Side-chain swaps in a minibinder against a KTSC domain-containing protein

The target was a KTSC domain-containing protein from Rhizobiaceae, or possibly one domain of it. Its site combined helix, strand and loop residues, with hydrophobic side chains lying among serines and several positive charges.

Target sequence: MHRIAVSSRLIAEIAYDPDRQHLDVTFQDGVVRELAQVPTKTVSGLLTATSPGSYYMTYIRKVFPRRDGTAASQSARTA

Starting minibinder, 91 residues: QFYVLGRKVIFEEGDDAVMFFLMGDDGEPFIAAAFDLKTKKLIGPLSEDILKFIDSQGVDRSKFKSDKDVHNMFINELKKAYEEYEKEKNQ

In silico complex, binder last:
Amino acid sequence: MHRIAVSSRLIAEIAYDPDRQHLDVTFQDGVVRELAQVPTKTVSGLLTATSPGSYYMTYIRKVFPRRDGTAASQSARTA
Amino acid sequence: QFYVLGRKVIFEEGDDAVMFFLMGDDGEPFIAAAFDLKTKKLIGPLSEDILKFIDSQGVDRSKFKSDKDVHNMFINELKKAYEEYEKEKNQ
């Protein structure tokens, strides 16, 4: 993964794996959101945005699936 | 630190706007809004997510004539927090 500091009061850094299209977004409080299926174009857009936080909320947060084992498309209904 | 209806608010300045991010209990942002510095108006919709948030904070919506009036109350709370942020930044 490529780790990149972000100039933002919301986002501290990101980590991106272009081969797997995995994007980890670390917020300033240390919480990490782990995303899948994120194109390189989207990551470039985030890094060039005037407000990376605004870009994230608009184009990333609800668009790409989480990969940390929570609400996946095949959600774990085993119980 | 700045708060609106009991939630932490983070401000992020851009070229023509200031972004507001309401932070959830999980430490992730769940609501964003923008204040346009030229028009002095909020940019973009405060969505159904805003109304759900307001309900979760125990606001009695029966005291308002419409969802628009509730929405405007929330906008005014954001403006108050922004004015405090701006004072601290400039002073």

Every structure and binding outcome here was computed, and none was measured.

At the start, the binder met the target mainly through three strands. Its second strand placed Ile10 and Glu12 by the target loop running from Ser8 to Leu10. The third laid Met19 and Phe21 against the target helix around Ser54, and the fourth brought Glu28 and Pro29 to target Phe27. Each mutant was made from, and compared with, the working design, meaning the best one so far.

Phe11Asp+Tyr85His was predicted to weaken binding greatly. Both aromatic residues had only grazed target Arg9, yet the mutant could not be placed reliably on the target. Such slight contacts did not explain the loss; one or both rings may have supported the binder's own fold.

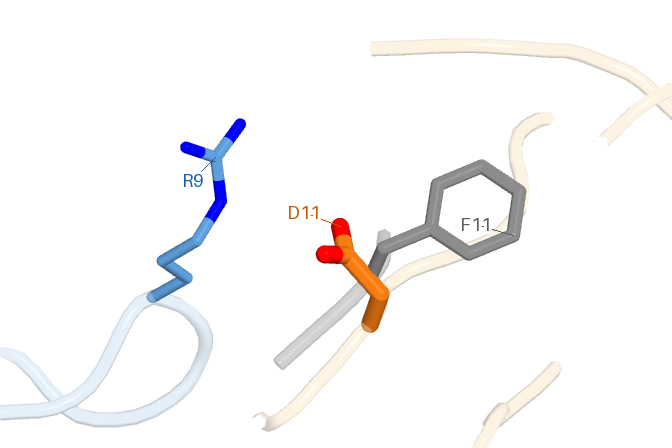
Phe11Asp overlaid on the earlier pose near target Arg9, with the old side chain gray, the new one orange and the target residue blue. Here and below, any dashes link polar atoms that lie close in one sampled model; the description keeps to bonds found in a majority of the models.

Met19Tyr+Ser47Asp was predicted to strengthen binding greatly, and became the working design. Binder Met19 had rested against target Ser54, whereas tyrosine reached both Ser51 and Ser54. Binder position 47, in a loop, had no lasting target contact before or after. The ring's broader coverage was a plausible cause, but the swaps were not tested separately.

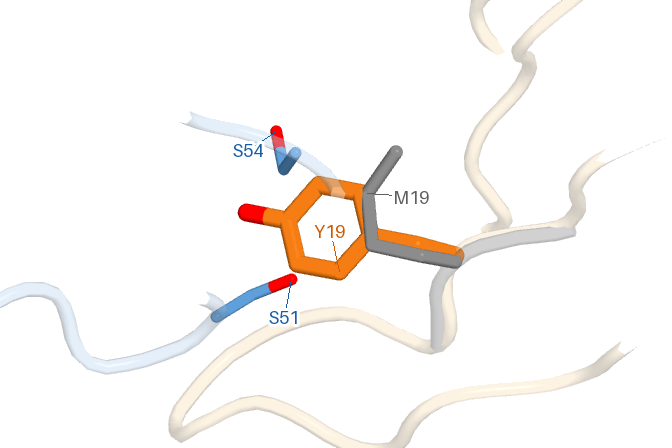
Met19Tyr beside target Ser51 and Ser54.

Weaker binding was predicted for Glu28Asp. The glutamate had lain against target Phe27, Val31 and Arg33, forming salt bridges with Arg33 and Arg66. Aspartate kept only the Arg33 contacts, and binder Pro29 lost touch with target Tyr56. Since aspartate has the same charge but one less methylene, reach appeared to matter.

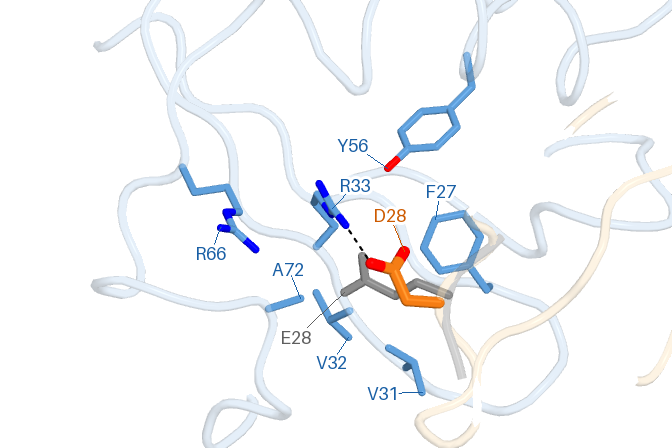
Glu28Asp with target Phe27, Val31, Arg33, Tyr56 and Arg66.

Gly14Asn was also predicted to weaken binding. The loop glycine had just brushed target Thr50. Asparagine formed a hydrogen bond to it, but binder Asp15 stopped packing there. The trade may have been unfavorable, or the loop may have relied on glycine's backbone freedom.

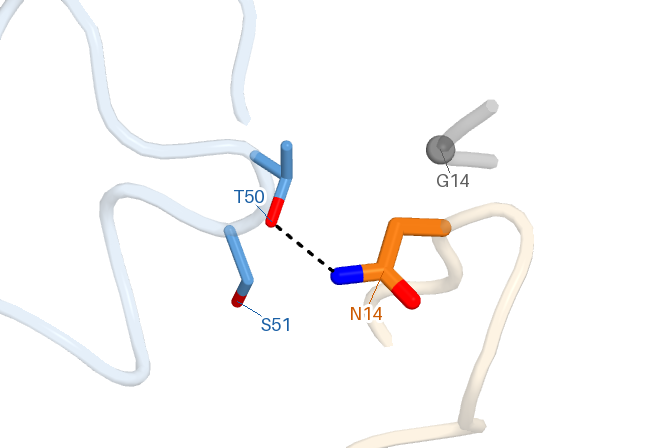
Gly14Asn near target Thr50 and Ser51.

For Glu12Leu+Gly27Ser+Phe30Thr, the prediction was much weaker binding, with no dependable bound arrangement. Binder Glu12 had hydrogen-bonded to target Ser8 and Ser51 and to the backbone of Arg9 and Gly53, while binder Gly27 and Phe30 had made only glancing contacts. A leucine side chain cannot form those bonds, a likely cost, although the other swaps could have contributed.

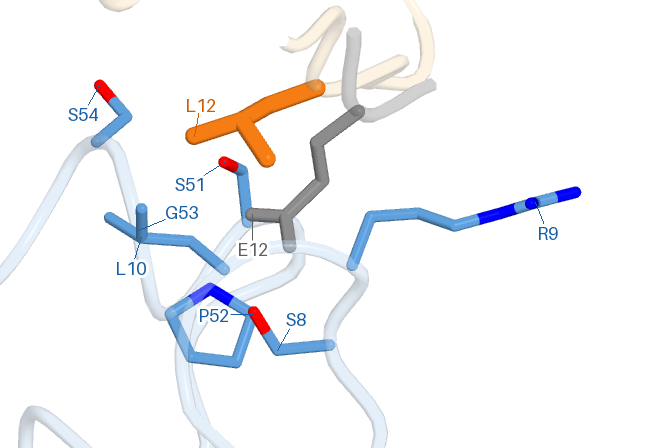
Glu12Leu overlaid on the earlier pose, among target Ser8, Arg9, Ser51 and Gly53.

Phe11Leu+Phe21His was predicted to weaken binding sharply and left the binder's placement uncertain. Binder Phe21 had packed against target Leu10, Gly53, Ser54 and Met57, while Phe11 had scarcely met target Arg9. The smaller, more polar histidine probably suited the Leu10 and Met57 patch poorly, though its effect could not be separated from that of losing Phe11.

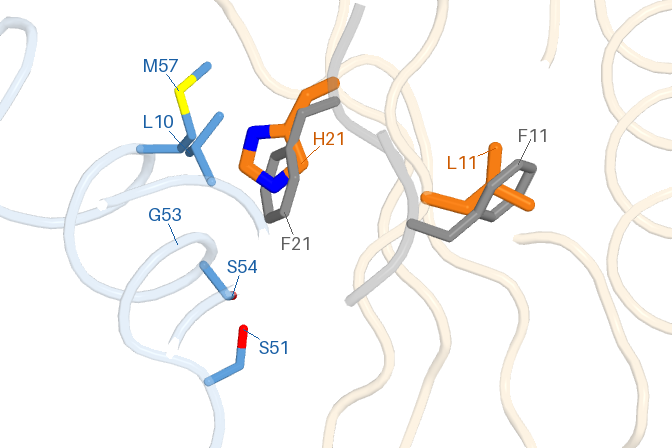
Phe11Leu+Phe21His overlaid on the earlier pose, with target Leu10, Gly53, Ser54 and Met57.

Glu28Gln brought a large predicted weakening. Glutamine still leaned on target Arg33 but lost both salt bridges and the packing against Phe27 and Val31, and binder Pro29 again parted from target Tyr56. Glutamine has glutamate's length without its charge, so together with the aspartate mutant this suggested that the position needed both.

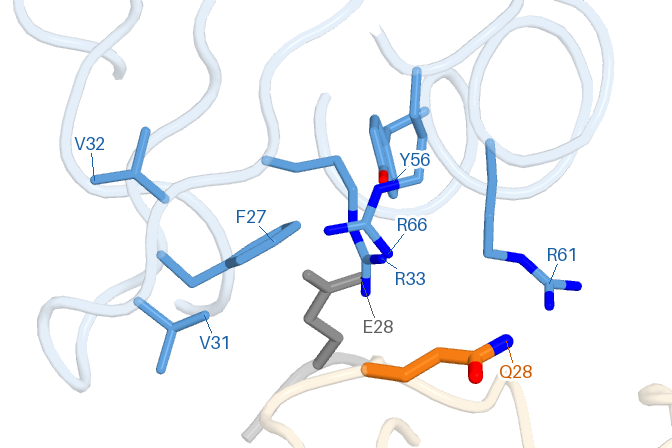
Glu28Gln with target Phe27, Val31, Arg33, Tyr56 and Arg66.

Phe21Val+Glu28Tyr+Asp49Leu was predicted to weaken binding severely, and no convincing complex emerged. The mutant gave up the ring against target Leu10 and Met57, the carboxylate paired with Arg33 and Arg66, and an aspartate that by then only skimmed target Lys62. Lost packing and lost charge could both have contributed.

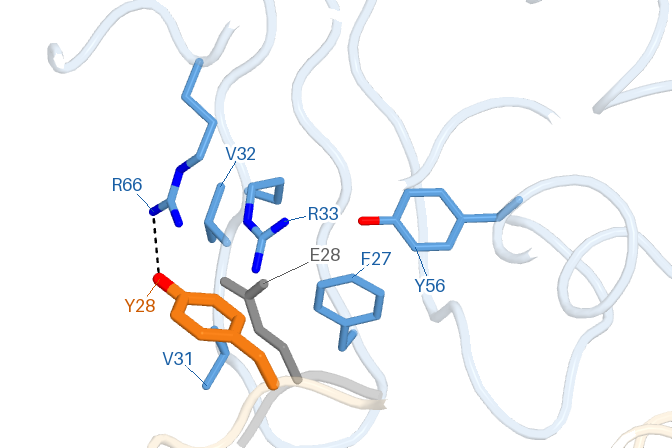
Glu28Tyr near target Phe27, Arg33, Tyr56 and Arg66.

Ile10Val+Glu12Asp+Gly27Ala was predicted to weaken binding greatly, leaving no trustworthy pose even though each swap changed just one carbon. Binder Ile10 had packed against target Arg9 and Leu10, and Gly27 had lain close to target Phe27, Asp29 and Val31. Aspartate may have fallen short of Glu12's hydrogen-bond partners, but reduced packing or crowding by the new methyl was also possible.

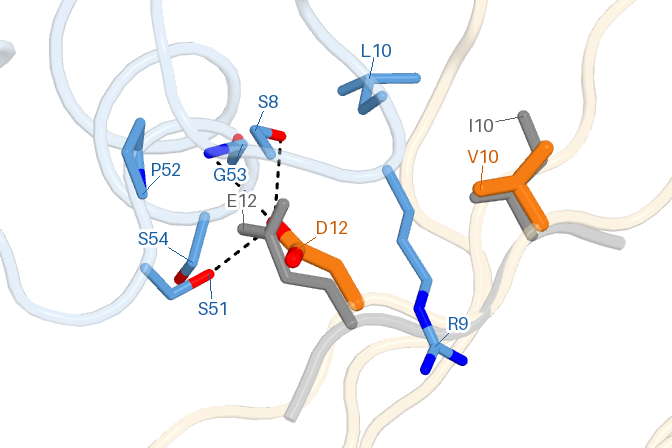
Ile10Val+Glu12Asp beside target Ser8, Arg9, Leu10, Ser51 and Gly53.

With Gly27Asp+Pro29Leu, predicted binding weakened steeply and the docking became unreliable. Binder Pro29 had nestled against target Leu10, Phe27, Tyr56 and Met57, with a backbone hydrogen bond to Arg61. Leucine may have fitted that space badly, and the new aspartate may have been repelled by target Asp29.

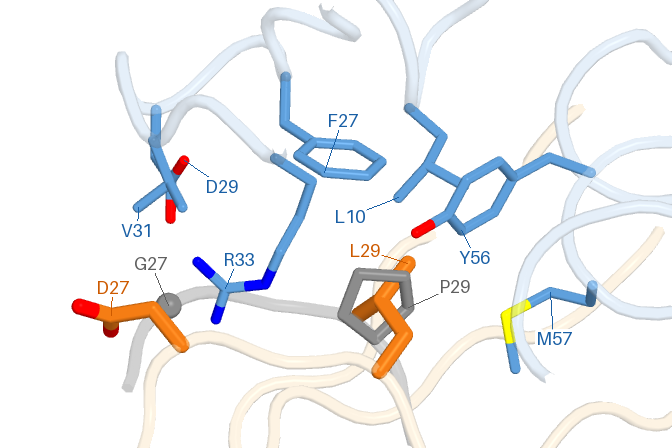
Gly27Asp+Pro29Leu with target Leu10, Phe27, Asp29, Tyr56 and Met57.

Glu12Phe alone was predicted to weaken binding drastically, with no well-defined complex. A bulky nonpolar ring replaced the carboxylate that had bonded to the target's serines and backbone. This isolated position 12 as sensitive, presumably through lost hydrogen bonds, crowding or both.

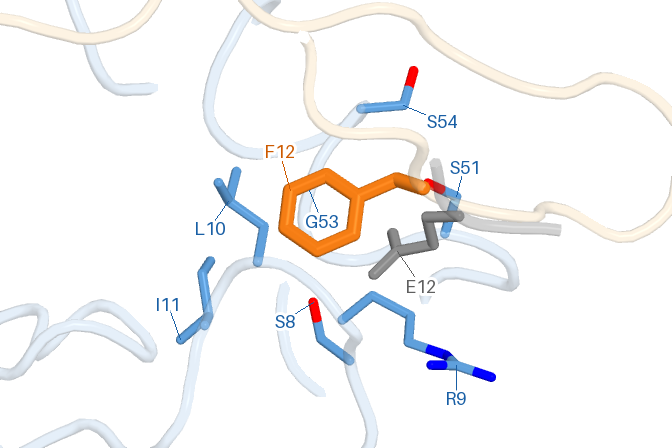
Glu12Phe overlaid on the earlier pose, among target Ser8, Arg9, Ser51 and Gly53.

Ile31Glu was predicted to strengthen binding and was carried forward. Isoleucine had hardly reached target Met57, whereas glutamate packed against it. Binder Glu28 gained a hydrogen bond to target Tyr56, and both Glu28 and Asp49 gained salt bridges to target Arg61. In exchange, Glu28 left target Phe27 and Val31, and binder Met23 left target Leu10. The new glutamate formed no salt bridge with the target itself, so the benefit may have been partly indirect.

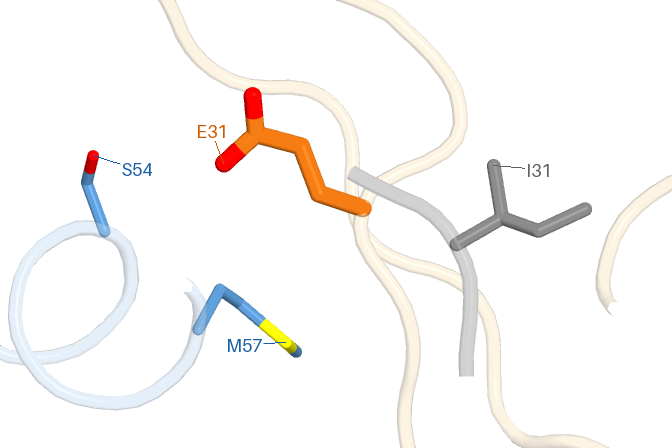
Ile31Glu beside target Ser54 and Met57.

Stronger binding was predicted for Met23Pro+Asp69Glu+Glu86Leu, which became the working design. Binder Met23 had been lightly touching target Leu10 and Asp29, and proline held no steady contact. Nor did positions 69 and 86, in the binder's second helix, before or after. However, binder loop residue Asp26 gained a backbone hydrogen bond and a salt bridge to target Arg33. Proline may have repositioned that nearby loop, but no single swap could be credited.

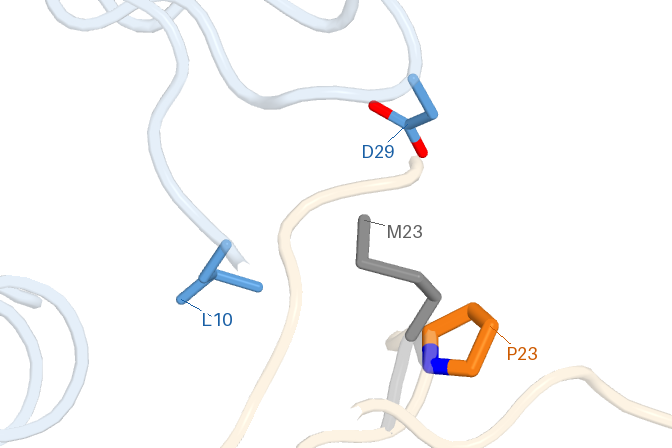
Met23Pro near target Leu10 and Asp29.

Glu12Gln+Asp49Pro was predicted to weaken binding greatly, and the binder found no reliable seat. Glutamine removed the charge from Glu12's hydrogen-bond network. Proline removed the carboxylate that had paired with target Arg61 and Lys62, and may have disturbed the binder's first helix. Either swap could have been responsible.

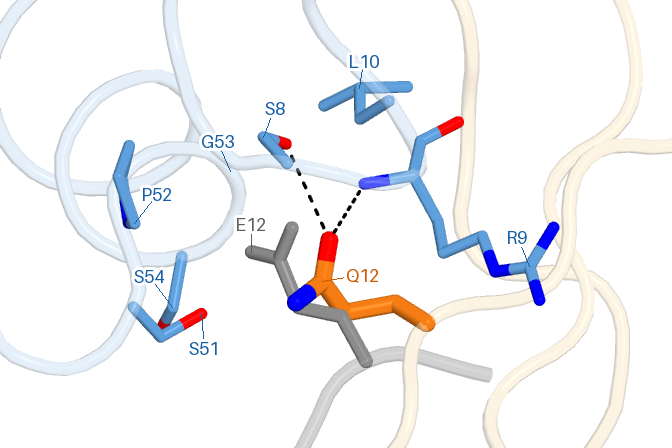
Glu12Gln among target Ser8, Arg9, Ser51 and Gly53.

Ile10Lys+Glu12Arg+Glu31Ile gave far weaker predicted binding and an uncertain pose. Binder Ile10 and Glu12 had both contacted target Arg9, so two positive side chains there probably met repulsion. Arginine also could not replace glutamate as a hydrogen-bond acceptor, and the third swap undid the earlier favorable change beside target Met57.

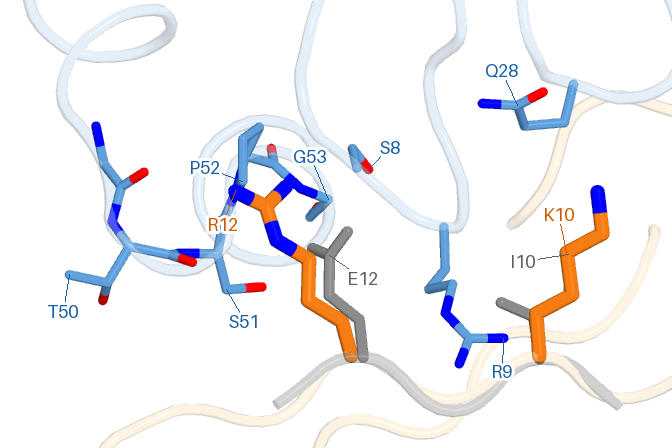
Ile10Lys+Glu12Arg overlaid on the earlier pose, with target Ser8, Arg9, Thr50 and Ser51.

Phe21Asp was predicted to weaken binding severely, with no credible bound model. The ring that had covered target Leu10, Gly53, Ser54 and Met57 gave way to a short, charged side chain. Lost hydrophobic packing and the cost of burying a carboxylate were the likely reasons.

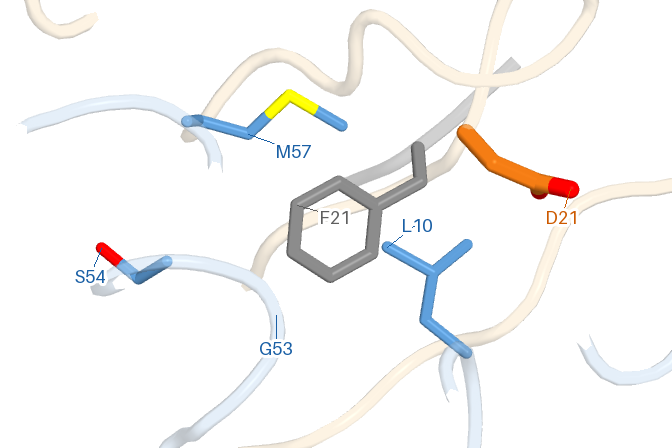
Phe21Asp overlaid on the earlier pose, with target Leu10, Gly53, Ser54 and Met57.

The best design overall carried Met19Tyr+Met23Pro+Ile31Glu+Ser47Asp+Asp69Glu+Glu86Leu. It was predicted to bind far more strongly than the starting design, and its interface was modelled with confidence.

Final sequence: QFYVLGRKVIFEEGDDAVYFFLPGDDGEPFEAAAFDLKTKKLIGPLDEDILKFIDSQGVDRSKFKSDKEVHNMFINELKKAYEEYLKEKNQ

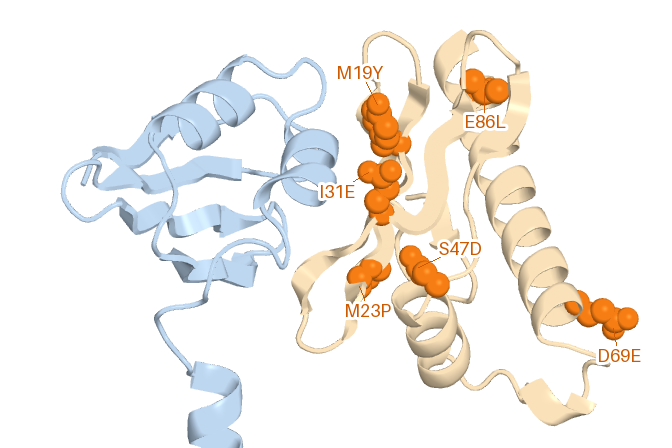
The whole final complex, with the target pale blue, the binder pale orange and side chains that differ from the start as orange spheres.

Taken together, the predictions favored a binder with a hydrophobic center and well-placed acidic side chains around it. In the center, binder Phe21 and Pro29 covered target Leu10 and Met57, although Pro29 was never swapped alone. Glutamate was preferred at binder position 12, for hydrogen bonds to the target's serines and backbone, and at 28, where length and charge both seemed necessary to engage the arginines. Glutamate was also favored over isoleucine at 31. Binder Tyr19, introduced with a second swap, spanned target Ser51 and Ser54, while binder Asp26 and Asp49 added salt bridges. The predictions argued against shortening or neutralizing Glu28, replacing Glu12 or the Phe21 ring, and exchanging Gly14 for asparagine. On the less certain evidence of combined swaps, they also disfavored losing binder Phe11 or placing positive charge beside target Arg9.